# Fitting a nanobody to the strands and loops of YoeB

The bacterial toxin YoeB poses a problem of mixed chemistry. At the site considered here, nonpolar side chains lie on strands and loops beside charged and hydrogen-bonding groups, and a binder must cover the former without stranding the latter away from water. All structures and binding outcomes below were computed by a predictive model, and none was measured at the bench.

Target sequence: MAEKVSKIHYTSHYLKGYAKLPKRIQGKQDKKEQWFRANPFDIRLETHNLQGNLKGFYAYSITRTHRALFRFITPNEVIFYDIGTHSVYK

Starting nanobody: QVQLVESGGGLVQAGGSLRLSCAASGATVSKLVNTWFRQAPGKEREFVAAVFPDGGGTTYLPSVKGRFTISRDNAKNTVYLQMSSLKPEDTAVYYCGGFIQLGGSSPRFKYYWGQGTQVTVSS

Predicted starting complex, target first:
């Protein structure tokens, strides 16, 4: 059963990536983060589990090209590791 | 049945060091996300550190980064929190957590807590 996210922890890498985004994309991420907090598996986020070298990570879509990369540390708390284009997968 | 048992807490002078241990049974620590949280009286529970399986590395609360180190000893099935340069504001009950993700696209989670160990840092 999907649970609310009560706490998001941000890595410095995430914060630097966020600061470099165009203002329009930052605004979209701010709105998507509200949906994420209510339900990290909201179908509009297209949240998916990653494979290979990123096994255990998840990503959700901010736009067609921008993603946020995160992991769970409890069912209700996550760490955001990266944000940006598909290069977050590398 | 998974059990996590913390030890190593105590009273220590500011500037001192402690190593907390979290012994696990019923699960293999190398397959878990292992965490430390802390809670001081009258405050909300606070994330301190995590170590991830599968090469995911470690993550720390900013105020403890550089002072605390989380690690595993797979042979002893034990997670550690090495605390250095302790400050009075580090005073709290420290809890070990273990977390495993089950299932696929709608994952289920199992999460386990220890009983906690008191750390008191005097000035």
């Amino acid at each position: 059963m999907a649970e609310k996210v009560s706490k998001i922890h941000y890595t410095s890498h995430y914060l630097k990536g966020y600061a470099k985004l165009p203002k329009r994309i930052q605004g979209k991420q701010d709105k998507k983060e509200q949906w994420f907090r209510a339900n990290p598996f909201d179908i509009r986020l297209e949240t998916h589990n990653l494979q290979g070298n990123l096994k255990g990570f998840y990503a959700y879509s901010i736009t067609r090209t921008h993603r946020a990369l995160f992991r769970f540390i409890t069912p209700n708390e996550v760490i955001f590791y990266d944000i940006g284009t598909h290069s977050v997968y590398k | 049945q998974v059990q996590l048992v913390e030890s190593g807490g105590g009273l220590v002078q500011a500037g001192g060091s402690l190593r907390l241990s979290c012994a696990a049974s019923g699960a293999t620590v190398s397959k878990l996300v292992n965490t430390w949280f802390r809670q001081a009286p009258g405050k909300e529970r606070e994330f301190v550190a995590a170590v991830f399986p599968d090469g995911g590395g470690t993550t720390y609360l900013p105020s403890v980064k550089g002072r605390f180190t989380i690690s595993r000893d797979n042979a002893k099935n034990t997670v550690y929190l090495q605390m250095s340069s302790l400050k009075p504001e580090d005073t709290a009950v420290y809890y070990c957590g273990g977390f495993i993700q089950l299932g696929g696209s709608s994952p289920r989670f199992k999460y386990y807590w220890g009983q906690g160990t008191q750390v008191t840092v005097s000035s």

Numbering is sequential along each chain and follows no antibody scheme. In the starting model, the binder's Val33, Thr35, Phe47, Phe52 and Phe99 gathered around target Ile73, while its Phe109 and Tyr111 lay against target Pro75. In each round, a script applied a set of changes to the best design so far.

## Round 1: D54Y, G57D, G104P, P107G

With these changes, the binder's predicted hold on the target tightened. In CDR2, Asp57 formed a salt bridge with target Arg71 where glycine had made no lasting contact, and Tyr54 packed against target Lys55, which aspartate had only grazed. In CDR3, Pro104 came within reach of target Phe41, Asn49 and Tyr58, while Gly107 gave up proline's packing on target Phe41 and Tyr58. The new charge pair plausibly helped, though its share could not be separated. All four changes were kept.

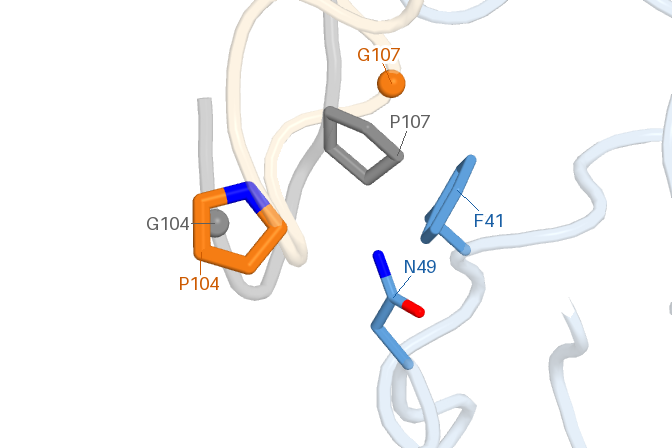
P107G and G104P near target Phe41 and Asn49, with the old binder laid onto the new pose, old side chains gray, new ones orange and target residues blue. Dashes in these pictures mark polar contacts in a single prediction; the text goes by what most predictions agree on, which may be fewer bonds.

## Round 2: N34M, F109M, Y111F

Carrying these changes, the binder formed a predicted interaction far weaker than that of the best design so far. No reliable complex emerged. Binder Phe109 had covered target Phe41, Phe72 and Pro75, and binder Tyr111 had met the same proline, while Asn34 in CDR1 had no steady partner. The contacts did not reveal the cause, and the set was dropped.

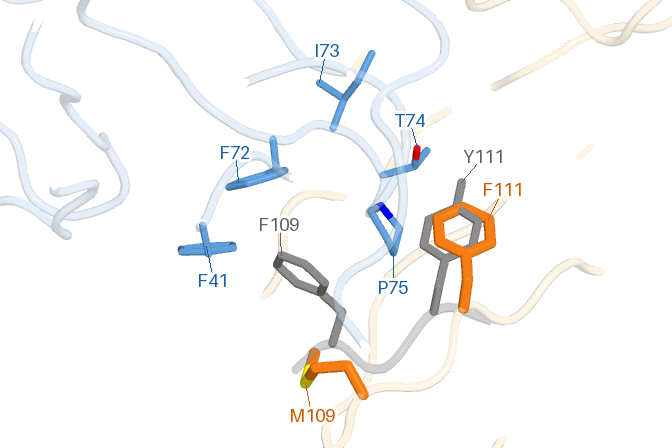
F109M and Y111F laid onto the earlier pose, near target Phe41, Phe72 and Pro75.

## Round 3: N34M, F99L, G103N

Against the target, this variant was predicted to perform better than the best design so far. Leu99 in CDR3 covered the same target stretch as phenylalanine had, Phe72 through Pro75, and binder positions 34 and 103 remained without steady contacts. Binder Val33 regained its packing on target Ile73, and binder Thr59 its hydrogen bond to target Tyr81. The smaller leucine may have let its neighbors settle closer. All three changes were carried forward.

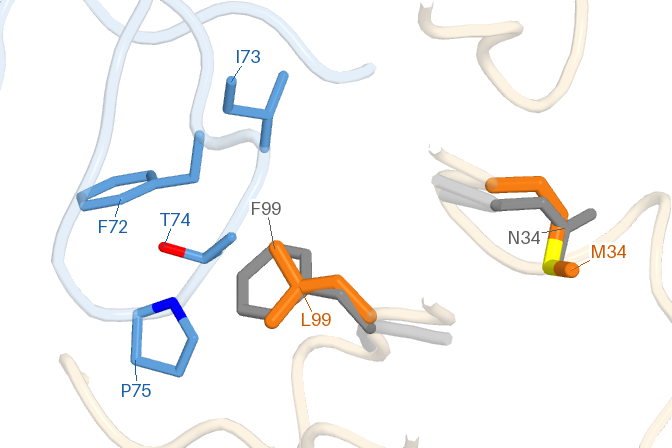
F99L and N34M, shown with target Phe72 through Pro75.

## Round 4: T35R, F52Y, F109M

Relative to the best design so far, these changes greatly weakened the predicted association, and they were discarded. Binder Thr35 and Phe52 had both rested on target Ile73, and binder Phe109 on target Phe72 and Pro75. A long, charged arginine probably suited the nonpolar isoleucine poorly, but the variant's placement was too uncertain to confirm this.

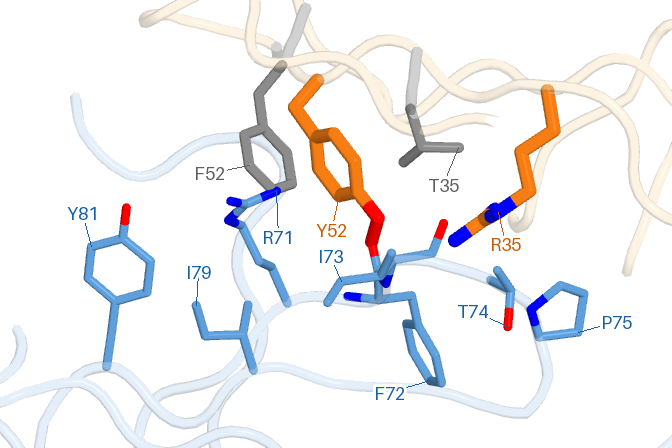
F52Y and T35R near target Arg71, Ile73 and Ile79.

## Round 5: T59I, L99W

Carrying this pair, the binder was expected to attach far less firmly. Binder Ile59 still packed on target Ile79 but lacked the hydroxyl that had bonded to target Tyr81. Binder Trp99 kept leucine's partners and added a hydrogen bond to the backbone of target Ile73, yet binder Val33, Thr35 and Phe52 all lost that isoleucine. The bulky indole may have wedged them away. Neither change was kept.

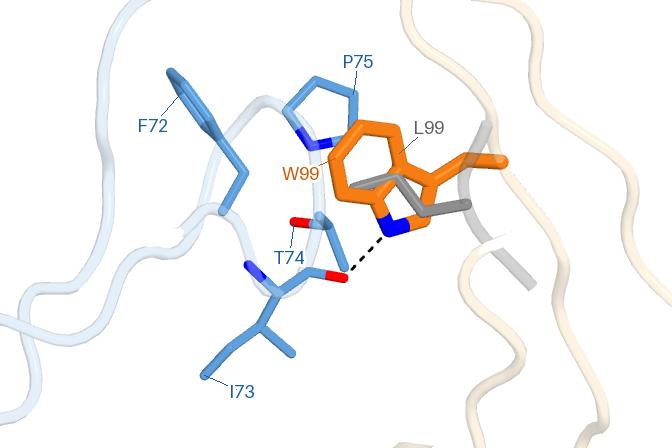
L99W beside target Phe72 through Pro75.

## Round 6: D57K, L99F, P104G

This set fell far short of the best design so far in the prediction and was rejected. It gave no trustworthy pose. Binder Phe99 and Gly104 merely restored starting residues, whereas Lys57 put a positive charge where aspartate had paired with target Arg71. Repulsion was therefore a reasonable suspect, although losing Leu99 may also have mattered.

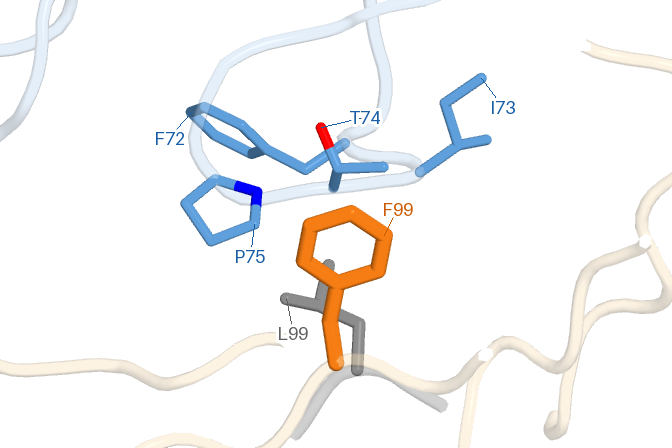
L99F laid onto the earlier pose, beside target Phe72 through Pro75.

## Round 7: D57F, P104F, G107A

With these changes, the modelled hold loosened sharply, and they were set aside. The binder could not be placed with confidence. Its new phenylalanine at 57 had no charge to offer target Arg71, and the other changes added bulk at CDR3 positions that had only brushed the target. Either effect could have contributed.

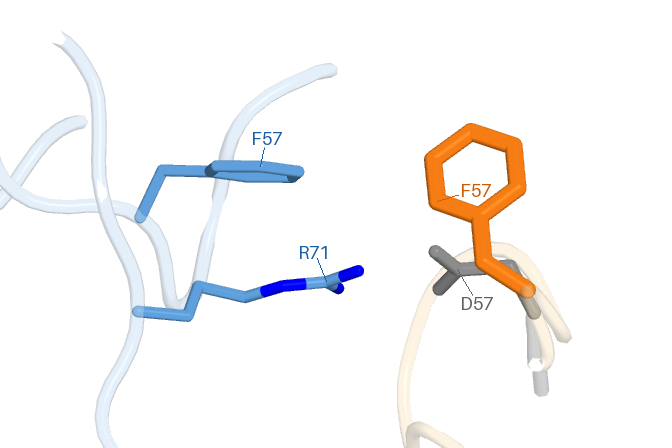
The binder's D57F laid onto the earlier pose, near target Phe57 and Arg71.

## Round 8: F52Y, Y54D, D57N, L99W

Carrying these changes, the binder formed a much weaker computed interaction than the best design so far, which was retained. The salt bridge to target Arg71 passed to binder Asp54, replacing tyrosine's packing on target Lys55, while binder Asn57 only grazed the arginine. Binder Tyr52 and Trp99 made hydrogen bonds to the target backbone at Phe72 and Ile73, respectively.

However, binder positions 33, 35 and 52 again lost target Ile73, and binder Phe47 lost target His9. The resemblance to round 5 pointed to tryptophan, and suggested that new polar bonds could not repay the lost packing.

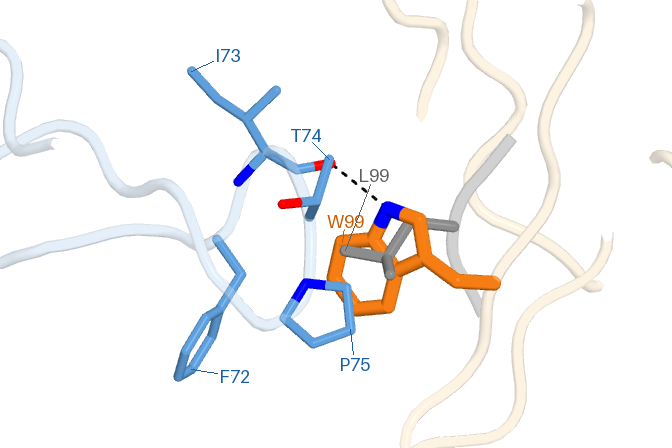
L99W with target Phe72, Ile73, Thr74 and Pro75.

## Round 9: Y54R, L99Y, Y111F

This variant performed far worse in the model than the best design so far and was abandoned. With no dependable complex, the reasons remained conjecture. Binder Arg54 brought a like charge to the position that had packed on target Lys55, and binder Tyr99 put a large, polar-tipped ring where leucine had met target Ile73. Binder Phe111 lacked only the hydroxyl of a ring that had lain on target Thr74 and Pro75.

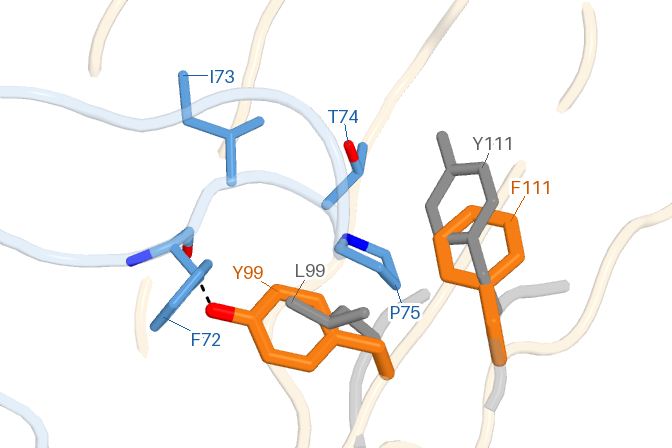
L99Y and Y111F near target Phe72 through Pro75.

## Round 10: F52N, D57Y, L99W, P104G

Relative to the best design so far, these changes severely weakened the computed association, and none was kept. They removed the binder ring that had packed on target Arg71 and Ile73, the charge paired with that arginine, and a lightly touching proline, while enlarging binder position 99. No convincing pose was available to apportion the loss.

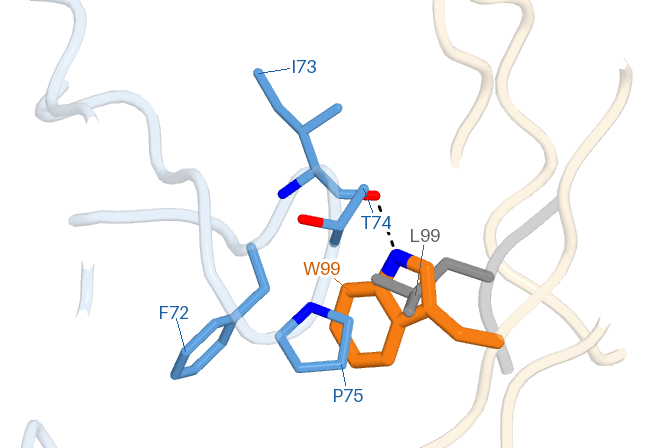
L99W shown against target Phe72 through Pro75.

## Round 11: S106V, F109I, Y111R

Carrying these CDR3 changes, the binder was predicted to attach much less firmly, so they were dropped. Its Ser106 had only skimmed target Phe41, but its rings at 109 and 111 had both covered target Pro75. Branched isoleucine and charged arginine may have fitted that surface poorly, though the model settled on no clear arrangement.

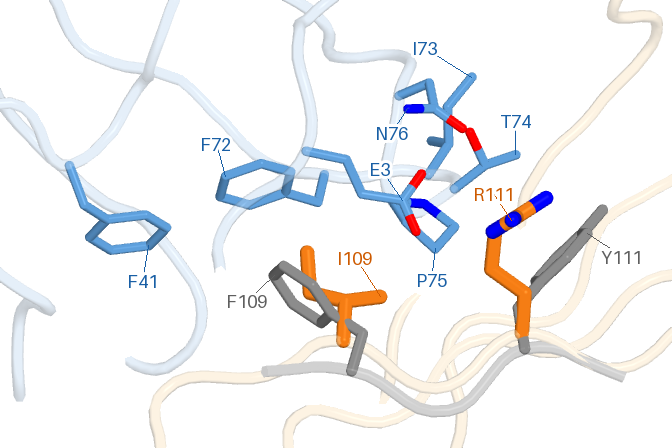
Y111R and F109I laid onto the earlier pose, near target Phe41 and Phe72 through Asn76.

## Round 12: F109M, Y111F

This pair outperformed the best design so far in the prediction and was adopted. Binder Met109 kept target Phe72 and Pro75, and binder Phe111 kept target Thr74 and Pro75, so the partners at these positions did not explain the gain.

Both changes had belonged to the unsuccessful variant of round 2, which differed from this one only in having Phe99 and Gly103. Their value evidently depended on context, perhaps because Leu99 shared the same target patch and left them room to fit.

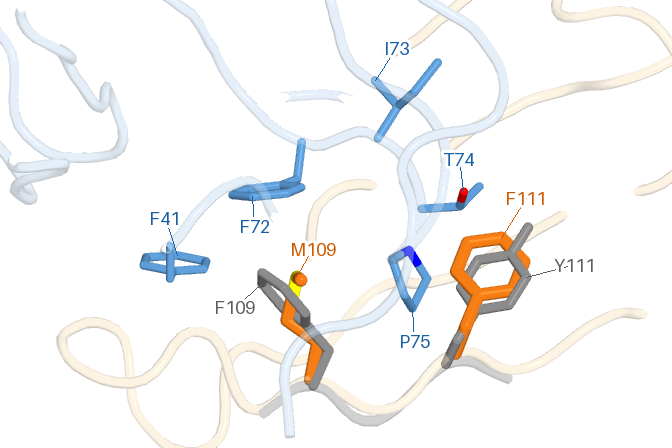
Y111F and F109M near target Phe72, Thr74 and Pro75.

## Round 13: P104G, G107R, M109F, F111Y

With these changes, the predicted hold loosened, and the set was declined. Binder Arg107 and Phe109 gained packing on target Phe41, and binder Tyr111 kept the same partners. However, binder Pro104 had by now packed on target Asn49 and bonded through its backbone to target Tyr58, whereas glycine merely brushed that asparagine. A more flexible loop, the reversal of round 12, or both may have been responsible.

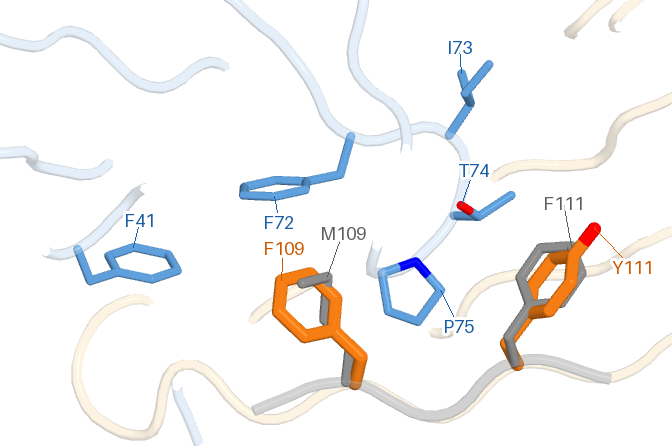
M109F and F111Y near target Phe41, Phe72 and Pro75.

## Round 14: L99W, G107P

Carrying this pair, the binder formed a far weaker predicted interaction than the best design so far, which stood. No credible pose resulted. Binder Pro107 would have stiffened the loop near target Phe41, but the starting design had tolerated it. Crowding by binder Trp99 around target Ile73 seemed the likelier cause.

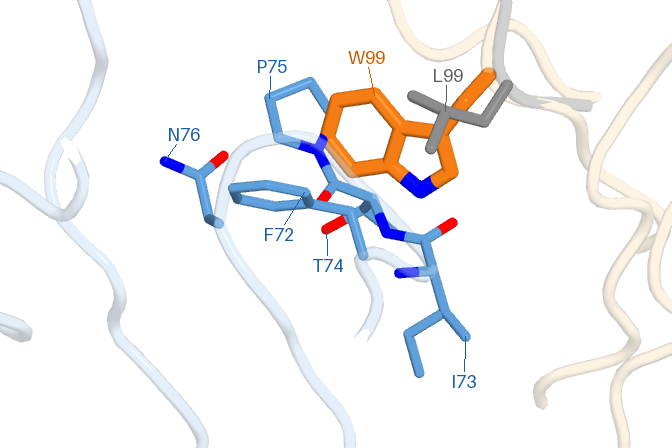
L99W laid onto the earlier pose, beside target Phe72 through Asn76.

## Round 15: Y54E, S105W, G107Y

Against the target, this variant was computed to perform worse than the best design so far, and it was not kept. Despite its opposite charge, binder Glu54 scarcely reached target Lys55, on which tyrosine had packed. Binder Trp105 grazed target Gln51, and binder Tyr107 gained packing on target Phe41. Meanwhile, the binder lost its Asp57 salt bridge and its Pro104 contacts, suggesting that the changes had disturbed both CDR2 and CDR3.

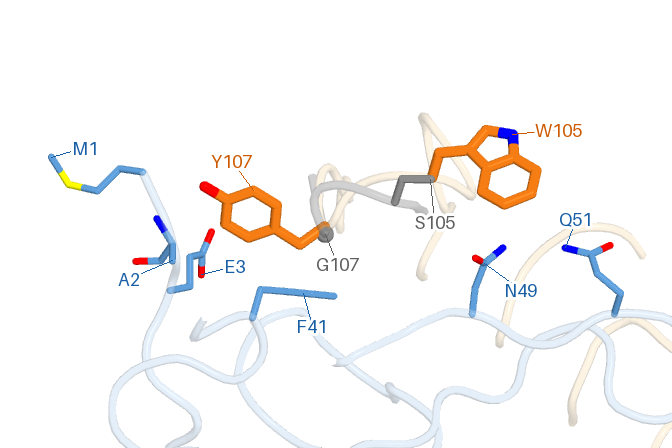
G107Y and S105W near target Phe41, Asn49 and Gln51.

## Round 16: D57Y, S105W

Relative to the best design so far, this pair weakened the predicted association and was discarded. Binder Tyr57 traded the salt bridge with target Arg71 for packing on target Phe57 and Tyr81, while binder Trp105, like serine, hardly met target Phe41. In the framework, Phe47 gained target Ile79 and Phe37 lost target Glu77. Aromatic packing apparently did not make up for the charge pair.

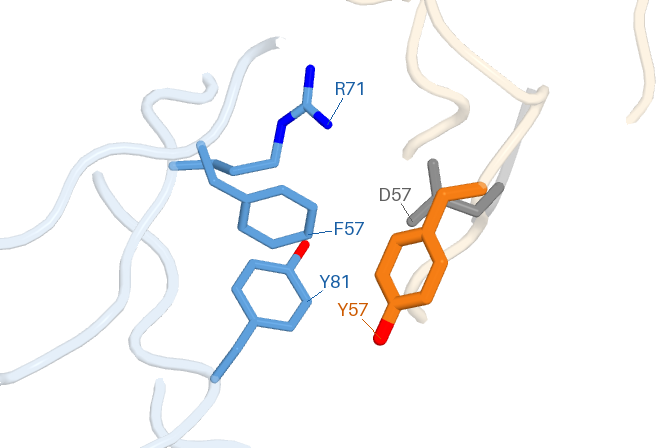
The binder's D57Y near target Phe57, Arg71 and Tyr81.

## The resulting design and what YoeB asks of a binder

The best design came from round 12 and was predicted to bind far better than the start, with a confidently modelled interface. It carried N34M, D54Y, G57D, F99L, G103N, G104P, P107G, F109M and Y111F.

Final sequence: QVQLVESGGGLVQAGGSLRLSCAASGATVSKLVMTWFRQAPGKEREFVAAVFPYGGDTTYLPSVKGRFTISRDNAKNTVYLQMSSLKPEDTAVYYCGGLIQLNPSSGRMKFYWGQGTQVTVSS

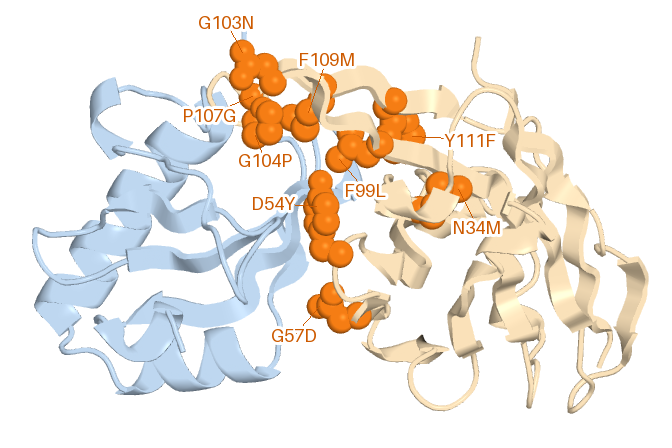
The whole final complex, with the target pale blue, the binder pale orange and side chains that differ from the start as orange spheres.

No change was tested alone, so the preferences at single positions remain inferences. The predictions favored close, largely nonpolar cover of target Phe72 through Pro75. The binder's Val33, Thr35, Phe47, Phe52 and a compact Leu99 surrounded the isoleucine, and alongside that leucine, a flexible Met109 and an aromatic Phe111 covered the proline.

Around this core, they favored an acidic Asp57 facing target Arg71, a Tyr54 ring on target Lys55, a Thr59 hydroxyl for target Tyr81, and hydrogen bonds from binder Gln101 and the Pro104 backbone to target Tyr58. They disfavored sets that put tryptophan or tyrosine at binder position 99, removed the acid at 57, or brought arginine to 35 or 111. Extra packing on target Phe41 and new hydrogen bonds to the target backbone brought no predicted gain when established contacts were lost in exchange.